Mutations in a minibinder against a sigma-70 family sigma factor

The target was a sigma-70 family RNA polymerase sigma factor from Pseudomonadota, or possibly one domain of it. The site was almost entirely helical and mixed aliphatic side chains with charged ones.

Target sequence: MTDNPDANTSLDAFEAALQPLWQRAQDGDDVAYRQALEQIATRLRGWLRRRMQTLPDDIEDLLQETLLAIHLQRGTYDPAVPVSRWVLAIARYKLIDLWRRRGRREARHLALDDLGEDALPTMADELPVQRDLATLLRALPAAQRDAITMTKLEGLTMAEASQRSGASVSALKVQVHRGLKRLAELARKTL

Starting 64-residue minibinder: RRRRRRLALLYVIAYLFPLDEEEFKELFAILVAGDDDDDEDEVERELEEGLRFVRRLRRIRRRR

No binding measurements enter this account; every structure and outcome was computed. Each variant was built on and compared with the template, the best design up to that point, and its mutations were carried forward only where stated.

1. V12Y replaced a valine in binder helix 1 that rested against target Val129. The predicted outcome for binding was an improvement. Tyr12 kept that contact and also reached target Gln130 and Leu133, suggesting that the ring covered surface beyond the reach of valine. This variant became the template.

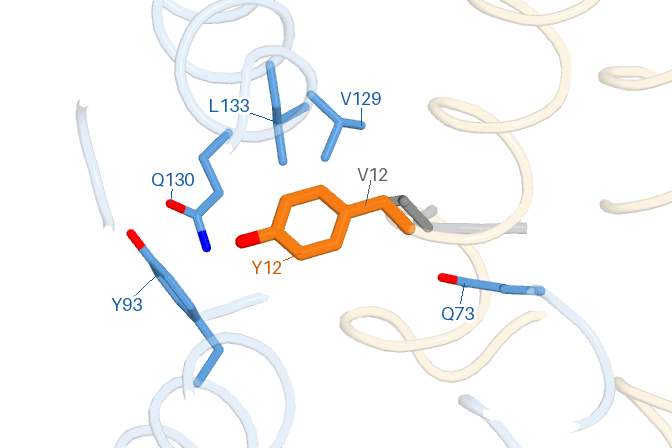
V12Y, with the old side chain in gray, the new one in orange, and target residues including Val129, Gln130 and Leu133 in blue. These views use one predicted model apiece and draw its polar contacts as dashes; a bond that most other predictions lack is treated as absent in the text.

2. L9Y and L31V changed two binder leucines, the first touching target Val129 and Leu133, the second target Ala184 and Ala187. The variant lost predicted affinity. Tyr9 lay instead against target Leu136, Ala187 and Leu191, Val31 retained only Ala184, and the binder shifted, losing its Arg5 salt bridge to target Asp132. Either size change could have disturbed the fit.

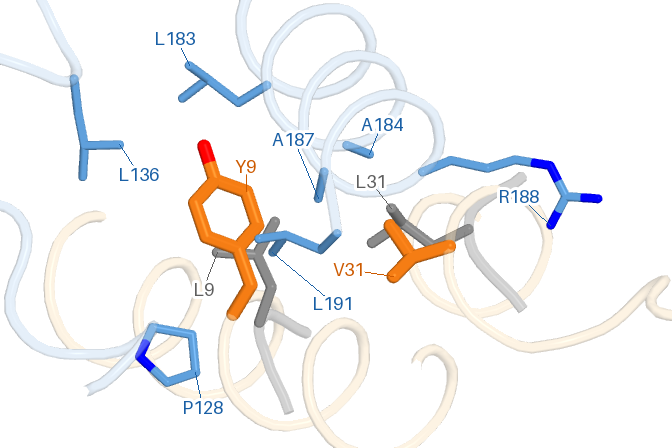
L9Y and L31V, with target Leu136, Ala184, Ala187 and Leu191.

3. L27M altered a helix 2 leucine lying on target Leu180, and G34P a loop glycine whose backbone hydrogen-bonded to target Arg188. In modelled binding, the variant outperformed the template. Met27 spanned target Leu180 and Ala184, while Pro34 made no lasting contact. Binder Phe17 gained target Leu183, and binder Leu19 and Glu23 gained Leu180. Fuller packing on this target helix may explain the gain, although neither mutation was tested alone. Both were retained.

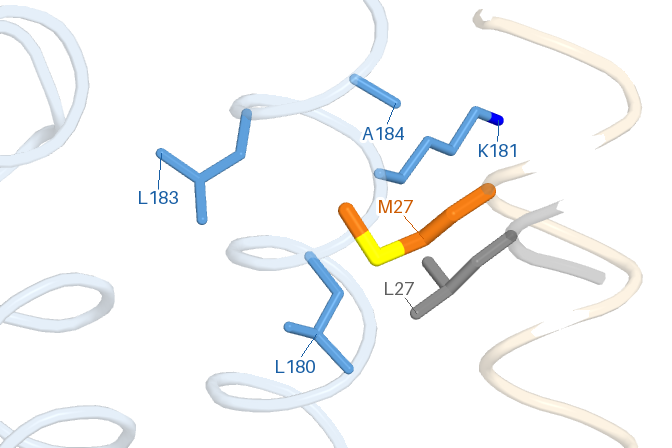
L27M, with target Leu180, Lys181, Leu183 and Ala184.

4. I60A shortened a helix 3 isoleucine that leaned on target Glu65. For predicted binding, it was beneficial. Ala60 only grazed the glutamate, binder Leu31 gained contact with target Arg188, and binder Arg61 was no longer near the like-charged target Lys94. Removing hydrophobic bulk beside a carboxylate may have let the binder settle better. I60A joined the template.

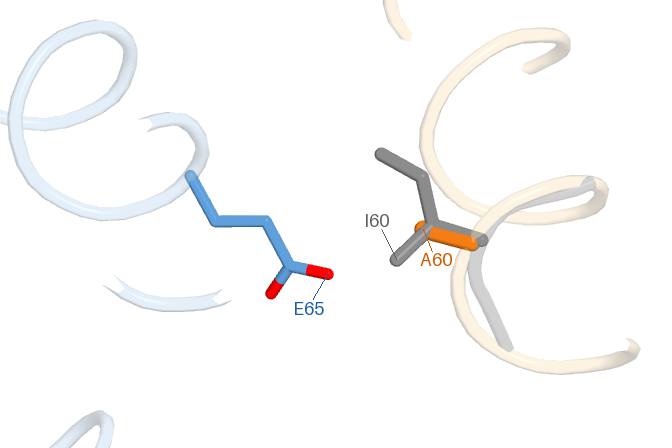
I60A beside target Glu65, with the old binder superimposed on the new pose.

5. L9F replaced the leucine contacting target Val129, Leu133 and Leu191, and K25R a lysine with no persistent target contact. The computed result was a decline in binding. Phe9 added target Leu136 and Ala187, and Arg25 remained unengaged, but binder Tyr15 and Arg61 lost their hydrogen bond and salt bridge, respectively, to target Asp97. These polar losses may have outweighed the added packing.

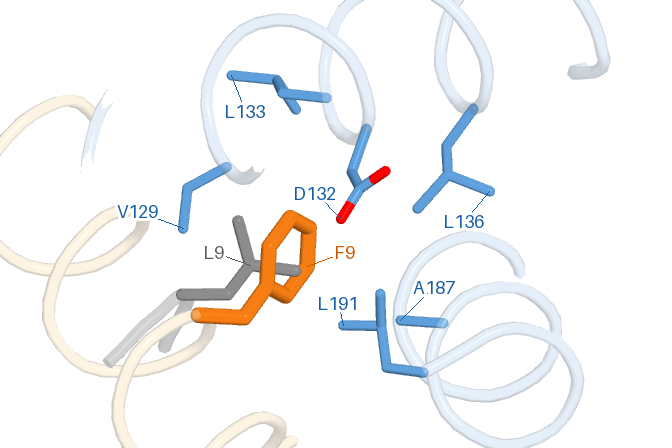
L9F, with target Val129, Leu133, Leu136, Ala187 and Leu191.

6. L9F was next made alone, at the same contact with target Val129, Leu133 and Leu191. The variant was predicted to lose affinity. Phe9 gave up Val129 and gained target Asp132, Leu136 and Ala187, while binder Tyr15 parted from target Tyr93 and Asp97. In this background, the larger ring apparently came at the expense of contacts farther along helix 1.

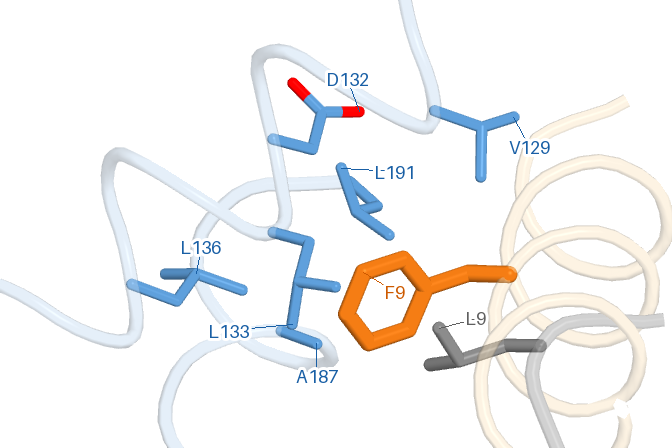
L9F, with target Val129, Asp132, Leu133 and Leu136.

7. E23S replaced a helix 2 glutamate that formed a salt bridge with target Lys152 and lay against target Leu180. The variant's predicted binding fell far below the template's. Ser23 held neither contact, and binder Phe17 lost target Leu183. Serine presumably lacked both the charge and the length this position called for.

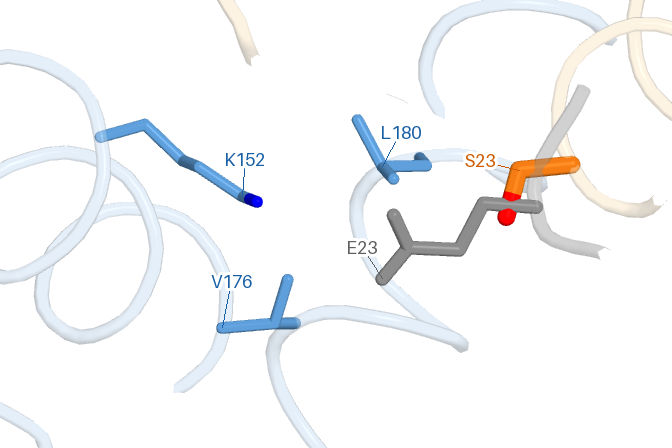
E23S, with target Lys152, Val176 and Leu180.

8. Y11W enlarged a helix 1 aromatic residue resting on target Leu72. For modelled binding, it was essentially inconsequential. Trp11 touched the same leucine and nothing more, so the larger ring seemed to offer little. Elsewhere, binder Tyr15 gained target Glu65, while binder Arg63 lost its salt bridge to target Asp61.

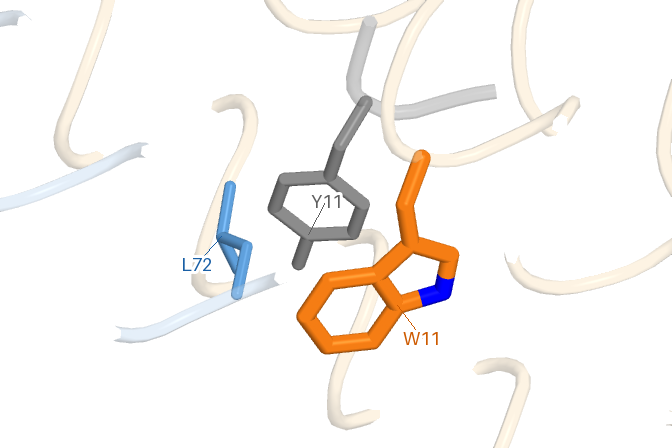
Y11W, with target Leu72.

9. R61L removed a helix 3 arginine that paired with target Asp97 but also lay against the like-charged target Arg101. The prediction was no appreciable change in binding. Leu61 had no stable target partner. The loss of an attraction and the relief of a repulsion may have roughly cancelled.

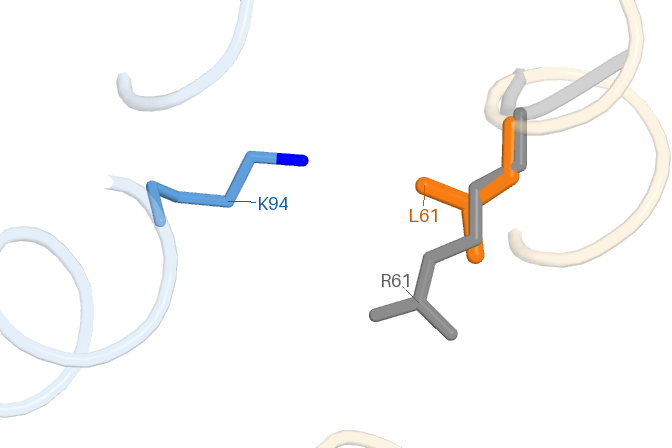
R61L and target Lys94, with the old binder superimposed on the new pose.

10. L9F, at the leucine touching target Val129, Leu133 and Leu191, was combined with A29E, at an alanine without a regular target contact. The variant lost computed affinity. Phe9 again traded Val129 for target Asp132, Leu136 and Ala187, and Glu29 found no partner. Binder Tyr15 again lost its hydrogen bond to target Asp97, so L9F probably accounted for the decline.

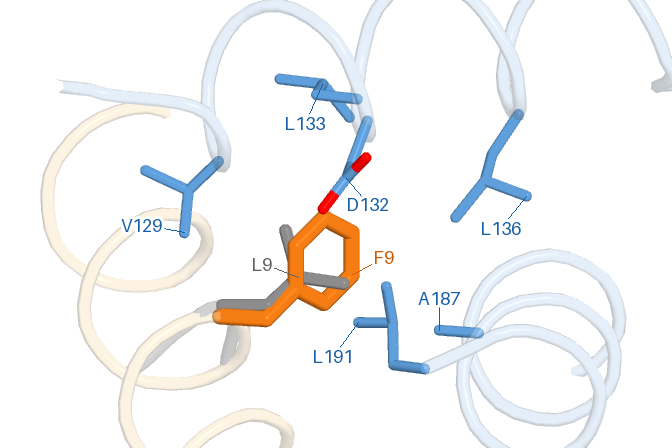
L9F and target Asp132, Leu133, Leu136 and Leu191, with the old binder superimposed on the new pose.

11. L31F replaced a helix 2 leucine seated on target Ala184, Ala187 and Arg188. In predicted binding, the variant underperformed the template by a wide margin. Phe31 gained target Leu183 but left Arg188, and hydrogen bonds from binder Arg6 to the Arg188 backbone and from binder Tyr15 to target Asp97 disappeared. The ring was probably too bulky for the close approach that the two alanines allowed.

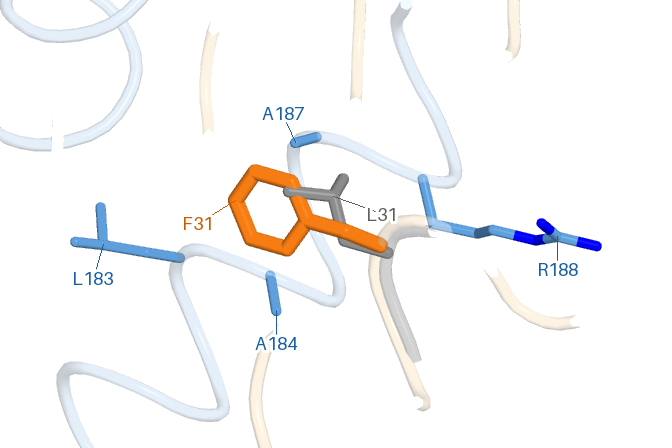
L31F, with target Leu183, Ala184, Ala187 and Arg188.

12. E23W put tryptophan in place of the glutamate that engaged target Lys152 and Leu180. It was very harmful to predicted binding. Trp23 lay against target His177 and Leu180, and binder Glu26 gained a salt bridge to target Lys181, but the Lys152 bridge was gone. With both a small and a large neutral residue faring poorly, the missing charge was the likely cause.

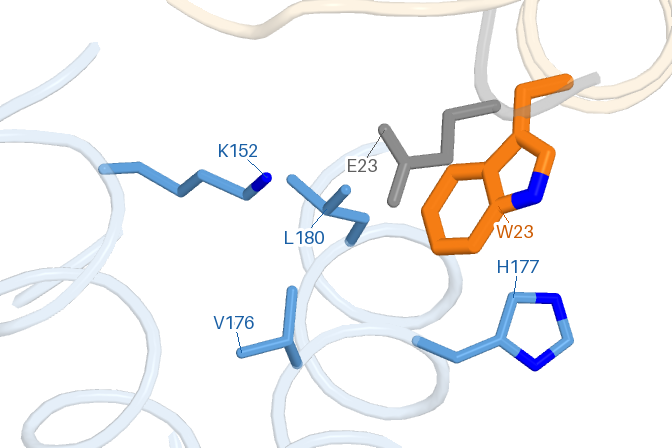
E23W, with target Lys152, His177 and Leu180.

13. L9F, again at the contact with target Val129, Leu133 and Leu191, was paired with D38A, at a loop aspartate with no lasting target contact. The expected outcome for binding was little change. Phe9 kept those partners and added target Asp132, Leu136 and Ala187, while Ala38 stayed unengaged. This time binder Tyr15 kept its bond to target Asp97. D38A may have offset the cost of Phe9, but the contacts did not show how.

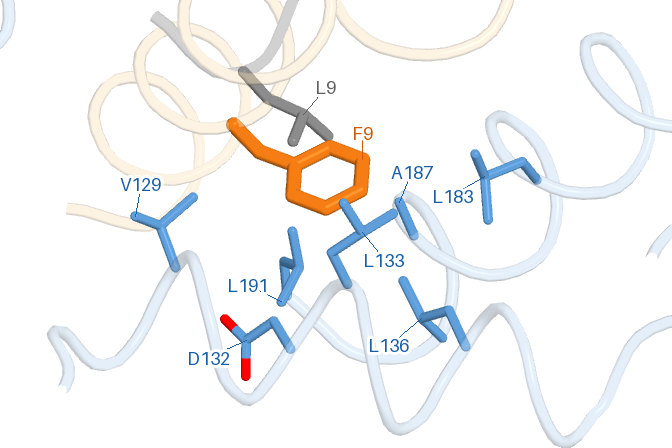
L9F, with target Val129, Asp132, Leu133, Leu136 and Ala187.

14. Y11R and L16V changed helix 1 residues that touched target Leu72 and Leu153, respectively. The variant lost modelled affinity. Arg11 made no persistent contact, and Val16 only brushed target Lys152 and Leu153. The binder shifted, and its Tyr12 and Tyr15 both left target Tyr93. Reduced hydrophobic packing was a plausible cause, though the two mutations could not be separated.

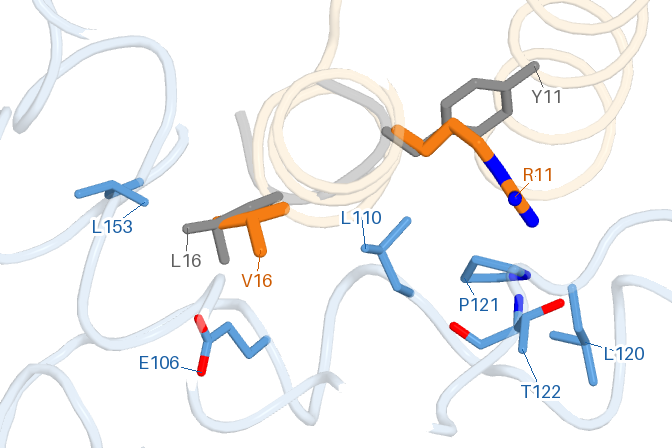
Y11R and L16V with target residues including Leu110, Leu120 and Leu153, the old binder being superimposed on the new pose.

15. L16N replaced the leucine on target Leu153, and A33K a loop alanine whose backbone hydrogen-bonded to target Arg188. The variant's computed binding greatly underperformed the template's. Asn16 scarcely reached target Lys152 and Leu153, Lys33 held no contact, and binder Tyr15 and Arg61 lost their polar links to target Asp97. As in variant 14, weaker packing at position 16 may have contributed, but so may the lost loop bond.

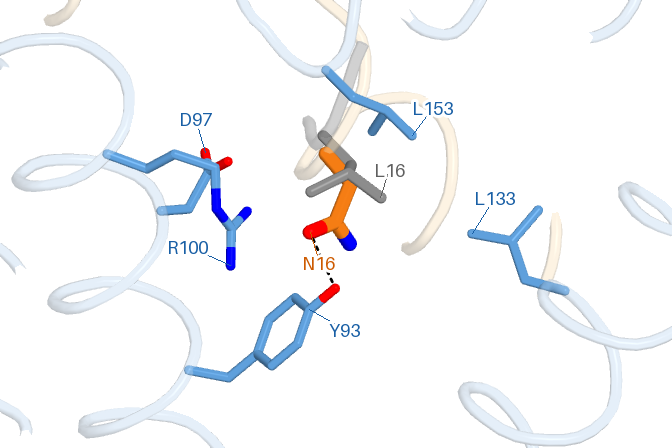
L16N, with target Tyr93, Asp97, Arg100, Leu133 and Leu153.

The best design was variant 4, carrying V12Y, L27M, G34P and I60A. Its predicted binding was far better than that of the starting design, and its interface was modelled with confidence.

Final sequence: RRRRRRLALLYYIAYLFPLDEEEFKEMFAILVAPDDDDDEDEVERELEEGLRFVRRLRRARRRR

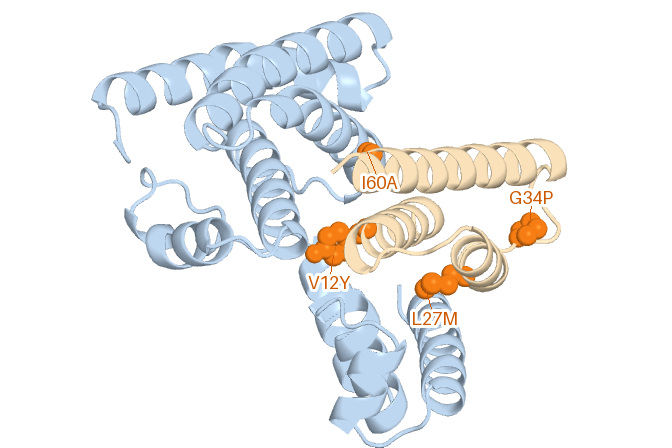
The final complex, with the target in pale blue, the binder in pale orange and side chains that differ from the start as orange spheres.

Overall, the predictions favored a hydrophobic interface on binder helices 1 and 2, supported by specific polar contacts. Tyrosine at position 12 covered target Val129, Gln130 and Leu133. Binder Phe17, never varied, lay among target Leu133, Ile148, Leu153, Leu180 and Leu183. Methionine at 27, introduced together with proline at 34, covered target Leu180 and Ala184. Glutamate at 23, paired with target Lys152, was strongly preferred, and many declines coincided with loss of the bond between binder Tyr15 and target Asp97. Leucine remained the best residue tried at binder positions 9, 16 and 31, although 16 was never changed alone. On helix 3, alanine was favored over isoleucine at 60 and Arg61 was replaceable, while position 11 on helix 1 accepted tyrosine or tryptophan.

The predictions argued against neutral residues at 23, phenylalanine at 31 and, in most backgrounds, aromatic residues at 9. More tentatively, they disfavored valine or asparagine at 16. Extra local contact from a larger side chain did not by itself mean better predicted binding.